Side-chain edits in a nanobody against UPF0250 protein Q7C_1169

The target is Q7C_1169, a small protein of the UPF0250 family. The binding site lies mostly on its β-strands and nearby loops, where aromatic and aliphatic side chains sit among charged ones.

The target's sequence is: MTTPEQPDTLLEFPCQYPVKVMGESHADFSDLVVKIIRRHADDVSDNAVRTRQSSGGKYSSVTVTITATSKAQLDAIYQDLTAEPRVKYAL

The starting nanobody's sequence is: QVQLQESGGGLVQAGGSLRLSCAASGYTSAIELTGWYRQAPGKEREFVAAILSSGGTFMADSVKGRFTISRDNAKNTVYLQMNSLKPEDTAVYYCAADVRIGYAITEYWGQGTQVTVSS

This is the structural model for those sequences.
């Protein structure tokens, strides 16, 4: 059975929401990302953070899974992440 | 599900140009970012370039000024224009897409296309 194209889904809060951030590969990049996210999300545990760094590349990817409580919270997180010069993108 | 098909690789002399294509099919409306990565023999895969669904672009420093990423929405295709190619650009180039559906981000990868730059 072929399923149709999946529709956009409205988030129901609270929810577990993965925030993926790409930036320059420095030892403190994950700490920087977590610091920014913690301005708006109080309960970010160490187990919520995953970092992937490619050898030979200048970039790494940090995924922080948060308990998102509202759209306003997420918007504030993304605004702060995209304002950070060391962040190349956030999803 | 999303499927990605790379094309446009080949053998080219240093200083030459190639254009890679990444054609996407399936649930393409949920793609938030499409990127190019490359892997040279004996090395780990590294980021090359990416384009957001909103149009923003990002380039690795090693390719800035030489490579350009663009998208044709009508064809669901992302292009990597590679100019002024160098032997160190030799690698398998992979297309990847980040797809967000509700509470998940899923990465889909193409099979890769070989780019070989001779000196």
């Amino acid at each position: 059975m072929t399923t149709p194209e999946q529709p956009d889904t409205l988030l129901e809060f609270p929810c577990q929401y993965p925030v993926k951030v790409m930036g320059e590969s420095h030892a403190d990049f994950s700490d920087l990302v977590v610091k920014i996210i913690r301005r708006h999300a109080d309960d970010v545990s160490d187990n919520a953070v995953r970092t992937r760094q490619s050898s030979g590349g200048k970039y790494s990817s940090v995924t922080v899974t948060i308990t998102a409580t509202s759209k306003a919270q997420l918007d504030a997180i993304y605004q702060d992440l995209t304002a950070e010069p060391r962040v190349k993108y956030a999803l | 599900q999303v499927q990605l098909q790379e094309s446009g690789g080949g053998l080219v002399q240093a200083g030459g140009s190639l254009r890679l294509s990444c054609a996407a099919s399936g649930y393409t409306s949920a793609i938030e970012l499409t990127g190019w990565y490359r892997q040279a023999p004996g090395k780990e895969r590294e980021f090359v370039a990416a384009i957001l669904s909103s149009g923003g672009t990002f380039m690795a420093d090693s390719v800035k000024g030489r490579f350009t990423i663009s998208r044709d929405n009508a064809k669901n295709t992302v292009y990597l224009q590679m100019n002024s190619l160098k032997p160190e650009d030799t690698a398998v180039y992979y297309c990847a897409a980040d797809v967000r559906i509700g509470y998940a981000i899923t990465e889909y990868w193409g099979q890769g296309t070989q780019v070989t730059v001779s000196s």

All structures here are computed, and every effect on binding is predicted from those models rather than measured. Each design is made from the best one so far, the current lead, and compared with it.

1. Would the nanobody bind better or worse after Phe58→Lys in CDR2? Neither, it is predicted to be similar. Phe58 rests against the target's Lys88 and Tyr89. Lysine loses Tyr89 but keeps Lys88 and hydrogen-bonds to its backbone, perhaps an even trade. The starting nanobody remains the current lead.

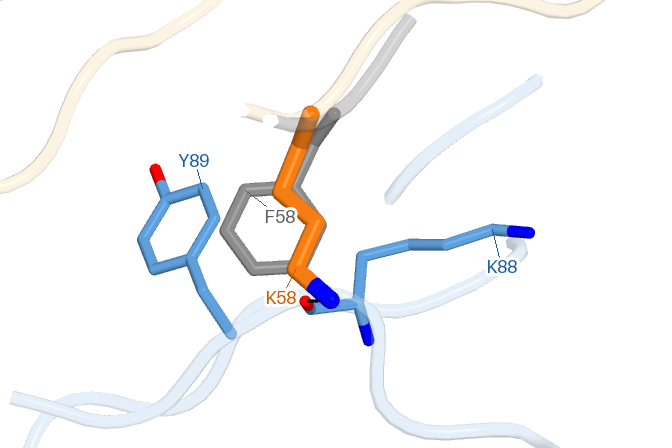
Phe58→Lys is shown with the old side chain in gray, the new one in orange, and target Lys88 and Tyr89 in blue. Here and below, any dashes link polar atoms that lie close in one sampled model; the text goes by what most predictions agree on, which may be fewer bonds.

2. Is Ile105→Pro, in CDR3, a gain, a loss or neutral for binding? A predicted loss. Ile105 lies against the target's Pro18, and the variant cannot be placed reliably. Proline restricts the backbone and removes an amide hydrogen, which may distort this part of the loop.

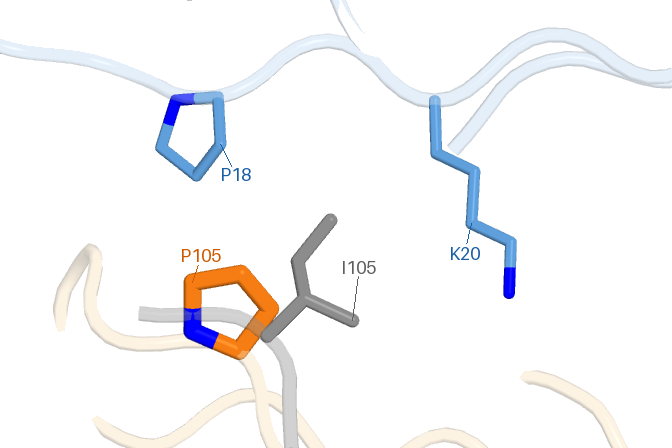
Ile105→Pro is laid onto the earlier pose, beside target Pro18 and Lys20.

3. Is it true that Leu33→Trp, in CDR1, leaves binding about the same? No, the variant is predicted to bind worse. Leu33 makes hydrophobic contact with the target's Tyr89 and Leu91. No dependable pose emerges with tryptophan, whose double ring may be too large for that space.

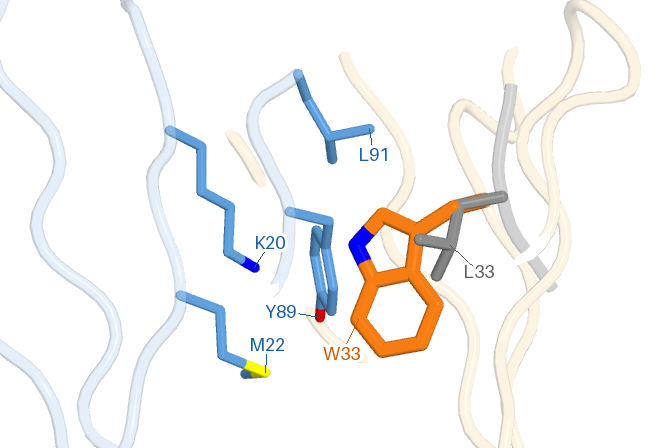
Leu33→Trp is shown with target Lys20, Met22, Tyr89 and Leu91.

4. Would the nanobody bind more tightly or less tightly after Leu33→Tyr? Less tightly, by prediction. The model gives no clear replacement for leucine's contacts with target Tyr89 and Leu91. Two aromatics have now fallen short, suggesting that shape matters here as well as hydrophobicity, and Leu33 stays.

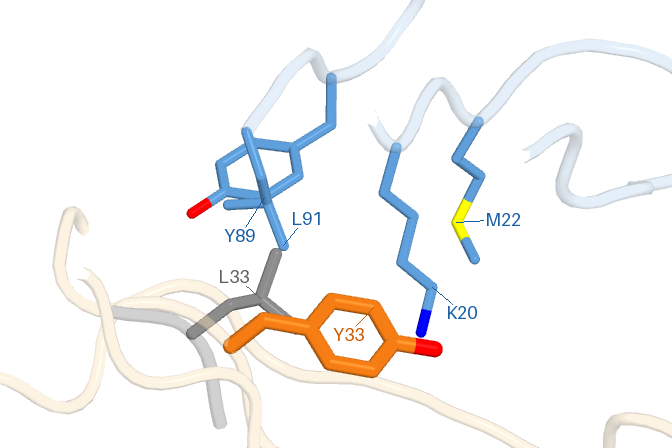
Leu33→Tyr appears among target Lys20, Met22, Tyr89 and Leu91.

5. Should we call Arg100→Tyr, in CDR3, a gain, a loss or neutral? A computed loss. Arg100 lies against the target's Tyr17 and hydrogen-bonds both to it and to the backbone of target Pro18 and Leu91. The variant's pose is uncertain, but a single hydroxyl probably cannot replace arginine's several hydrogen-bond donors.

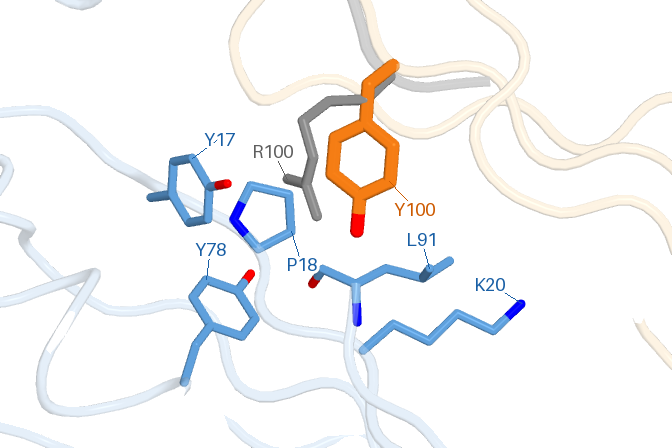
Arg100→Tyr is overlaid on the earlier pose, with target Tyr17, Pro18 and Leu91.

6. Suppose we say that the Phe58→Val variant and the current lead bind about equally: true or false? False, the variant is predicted to bind better. Valine touches the same target residues as phenylalanine, Lys88 and Tyr89, so the contacts alone do not explain the gain. A compact side chain may simply fit this strand more easily. This design becomes the current lead.

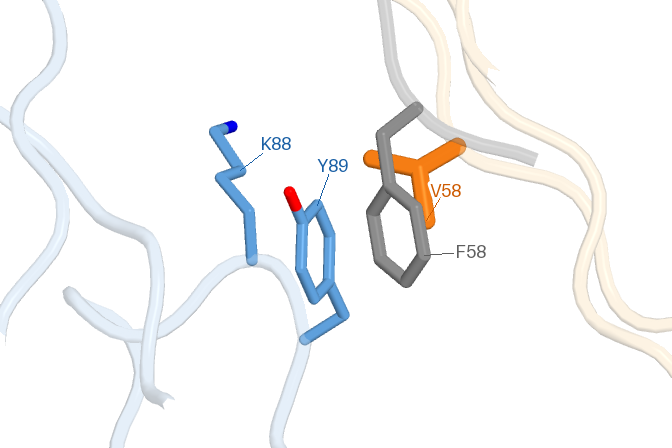
Phe58→Val is shown beside target Lys88 and Tyr89.

7. Would binding be better or worse after Val58→Phe + Glu107→Trp? Far worse, the model predicts. Glu107 in CDR3 forms salt bridges with the target's Lys20 and Arg52, which neutral tryptophan cannot make, while Phe58 undoes the previous gain beside target Lys88 and Tyr89. Lost charge pairing plausibly contributes, but the pose is unresolved and Glu107→Trp is not tried alone. Neither edit is kept.

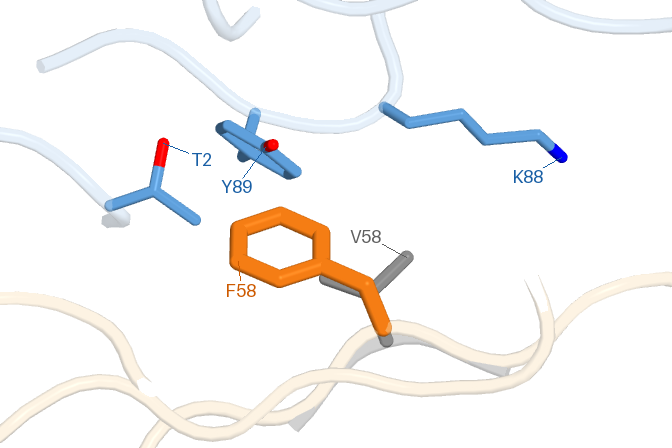
Val58→Phe is laid onto the earlier pose, near target Thr2, Lys88 and Tyr89.

8. Does Arg100→Thr count as a gain, a loss or neutral? A large predicted loss. In the current lead, arginine leans on target Tyr17 and hydrogen-bonds to the backbone of Pro18 and Leu91. The variant has no trustworthy pose. Taken with the tyrosine result, this suggests that the position needs both arginine's reach and its donors.

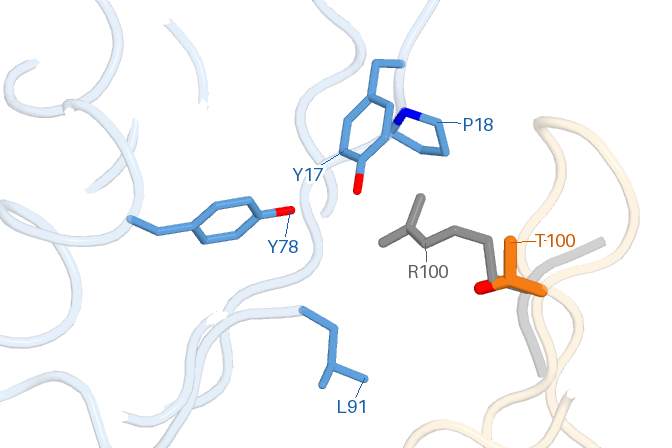
Arg100→Thr is superimposed on the earlier pose, with target Tyr17, Pro18, Tyr78 and Leu91.

9. True or false: Asp98→Ile, in CDR3, makes little difference to binding? False, predicted binding is far worse. Asp98 forms a salt bridge with the target's Lys20 and touches its Leu91. Where isoleucine would sit is unclear, but it cannot pair with a positive charge, which likely accounts for much of the loss.

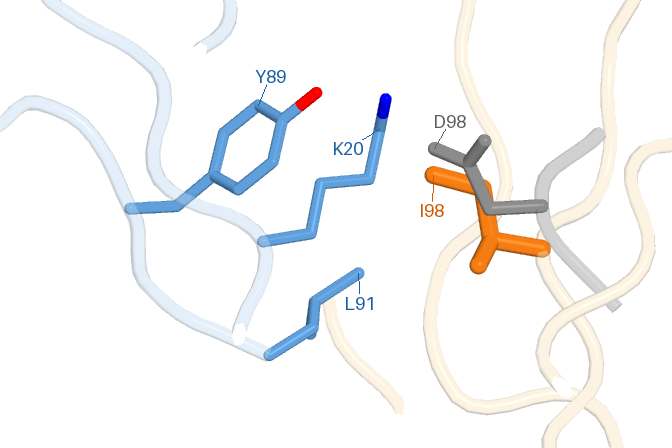
Asp98→Ile is shown with target Lys20, Tyr89 and Leu91.

10. Would Leu52→Arg, in CDR2, strengthen or weaken binding? Weaken it, by prediction. Leu52 only grazes the target's Leu91, whereas arginine hydrogen-bonds to the backbone of target Ala90. However, the pose shifts, and the binder's Val58 loses contact with target Tyr89. The new bond apparently does not repay that rearrangement.

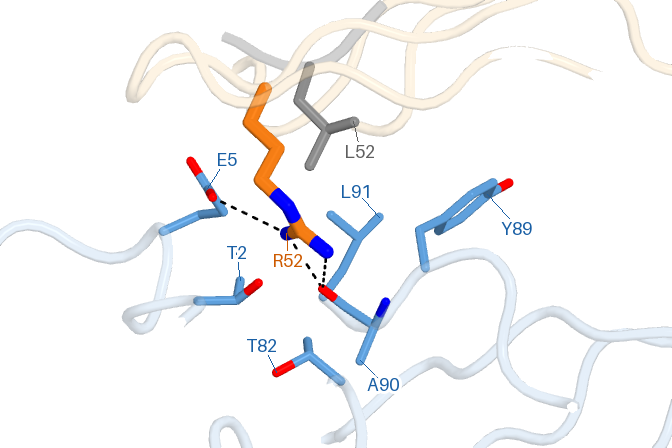
Leu52→Arg appears with target residues including Tyr89, Ala90 and Leu91.

11. Is Ile105→Leu a gain, a loss or neutral? A predicted gain. The side chain's contact moves from the target's Pro18 to its Lys20. Leucine is the same size as isoleucine but branches farther from the backbone, which may help it meet the hydrocarbon stem of that lysine. Leu105 joins Val58 in the current lead.

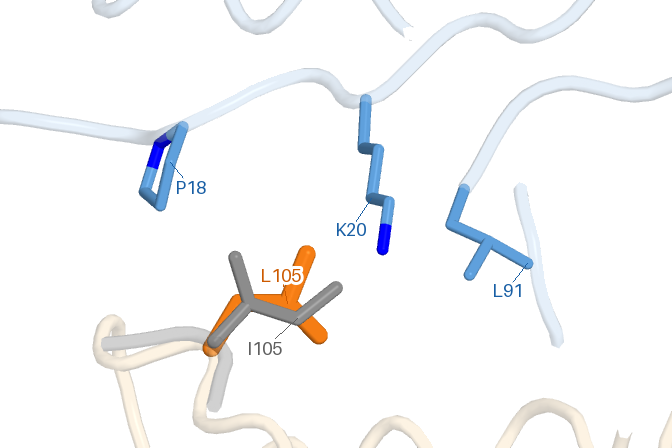
Ile105→Leu is shown beside target Pro18, Lys20 and Leu91.

12. Is it true that the Ser54→Trp variant binds about as well as the current lead? True, the two are predicted to be about equal. Ser54 in CDR2 has no consistent partner, while tryptophan reaches the target's Met1. The binder's Glu32 and Leu105 also pick up target Pro4 and Pro18, respectively. The added contacts bring no clear benefit, perhaps partly because chain ends tend to be mobile, and Ser54 stays.

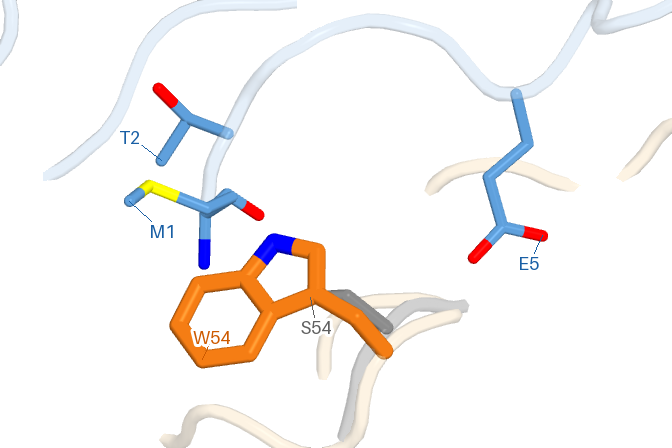
Ser54→Trp is shown near target Met1, Thr2 and Glu5.

13. Would the nanobody bind better or worse after Tyr103→Thr in CDR3? Better, the model predicts. Tyrosine touches the target's Leu11 and Cys15 and hydrogen-bonds to its Glu12 backbone. Threonine keeps Cys15, adds Tyr17 and bonds to the Gln16 backbone instead. The smaller residue may let the loop settle closer to this target strand, and it enters the current lead.

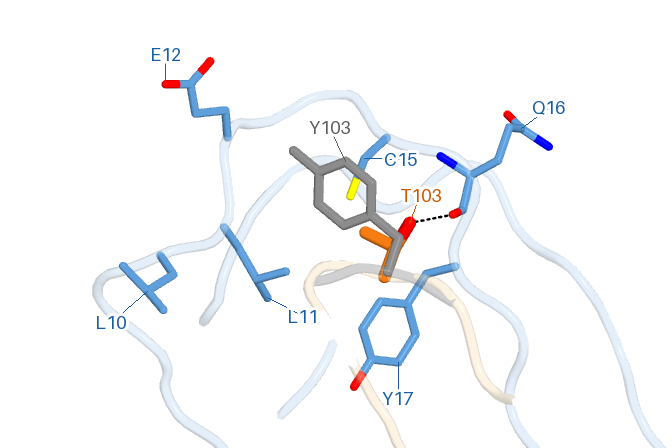
Tyr103→Thr appears with target Leu11, Glu12, Cys15, Gln16 and Tyr17.

14. How should we class Glu32→Leu + Thr103→Pro: gain, loss or neutral? A computed gain. In CDR1, Leu32 keeps glutamate's contact with target Pro4 and adds Leu91. Pro103 gives up the hydrogen bond to target Gln16 but touches Leu11 as well as Cys15 and Tyr17. Both edits put nonpolar side chains against largely nonpolar surface, a plausible benefit, though neither can be credited alone. Both are carried forward.

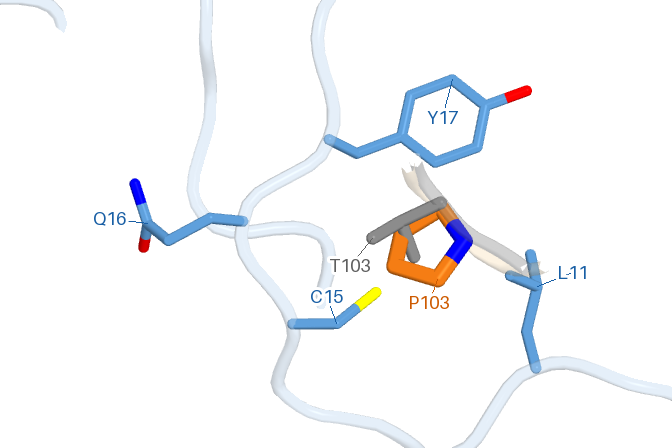
Thr103→Pro is shown with target Leu11, Cys15, Gln16 and Tyr17.

15. True or false: the Leu52→Phe variant and the current lead bind about equally? False, the variant is expected to bind far worse. Leu52 now rests on the target's Tyr89, and with phenylalanine the model finds no convincing arrangement. Since arginine also fares poorly, there may be little room for anything larger than leucine.

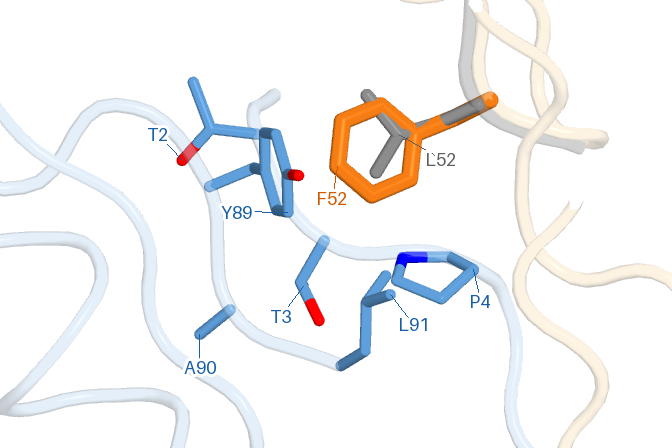
Leu52→Phe is laid onto the earlier pose, near target Pro4, Tyr89, Ala90 and Leu91.

16. After Gly102→Phe in CDR3, would the nanobody bind better or worse? Worse, by prediction. Glycine merely brushes the target's Leu11, while phenylalanine lies against Leu11, Cys15 and Tyr17, so the contacts do not explain the loss. The loop may need glycine's backbone freedom, and Gly102 is retained.

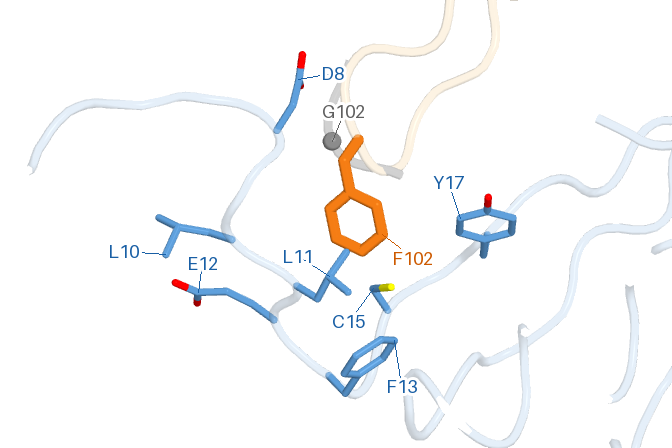
Gly102→Phe appears with target residues including Leu11, Cys15 and Tyr17.

17. Made in the current lead, is Leu33→Trp a gain, a loss or neutral? A large predicted loss. Tryptophan keeps leucine's contact with target Leu91 but loses Tyr89, and the binder's Pro103 loses target Cys15. This suggests that bulk here disturbs the wider interface, in keeping with both earlier aromatic edits at this position.

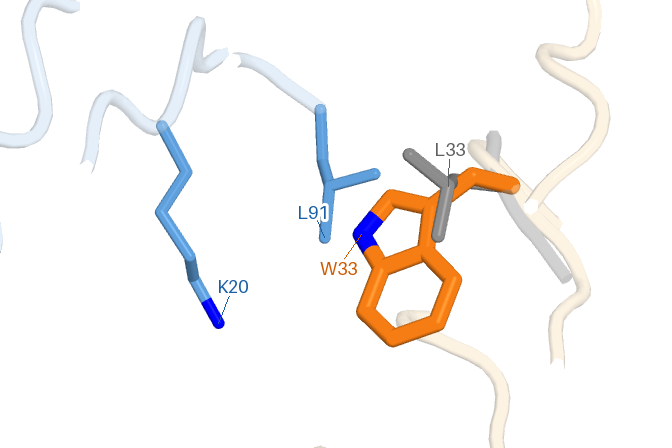
Leu33→Trp is shown with the old binder laid onto the new pose, beside target Lys20 and Leu91.

The best of the series is design 14, which is predicted to bind far better than the start and has a confidently modelled interface. It differs from the start by Glu32→Leu + Phe58→Val + Tyr103→Pro + Ile105→Leu.

Its sequence is: QVQLQESGGGLVQAGGSLRLSCAASGYTSAILLTGWYRQAPGKEREFVAAILSSGGTVMADSVKGRFTISRDNAKNTVYLQMNSLKPEDTAVYYCAADVRIGPALTEYWGQGTQVTVSS

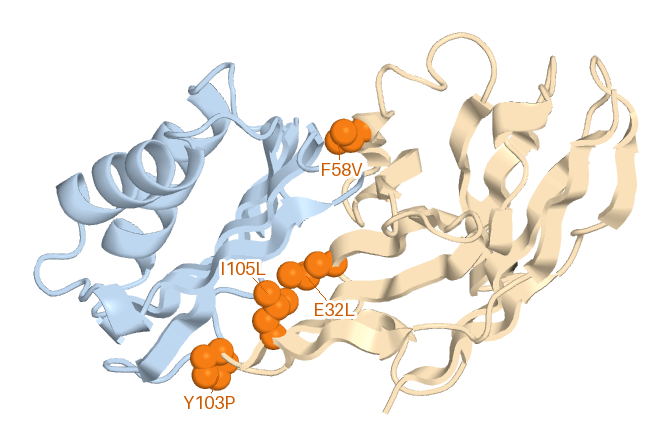
The final complex shows the target in pale blue and the binder in pale orange, with side chains that differ from the start as orange spheres.

What, then, does this target want from a binder? The predictions favor charged anchors in CDR3. Asp98 pairs with target Lys20, Glu107 pairs with both Lys20 and Arg52, and Arg100 reaches target Tyr17 and the backbone of Pro18 and Leu91. The framework's Phe47 and Ala60 also meet target Tyr59, though no edit tests them.

Around these anchors, the predictions favor modest aliphatic side chains. Leucines at binder positions 32, 33 and 52, with valine at 58, cover the target's Lys88, Tyr89 and Leu91, and leucine at 105 lies against its Lys20. Facing target Cys15 and Tyr17, position 103 suits a small residue, either threonine or, alongside Leu32, proline.

The modelled results argue against aromatics at 33, larger residues at 52, phenylalanine at 102, proline at 105 and removal of the charged anchors. On this surface, a side chain that fits appears to be worth more than one that simply touches more of the target.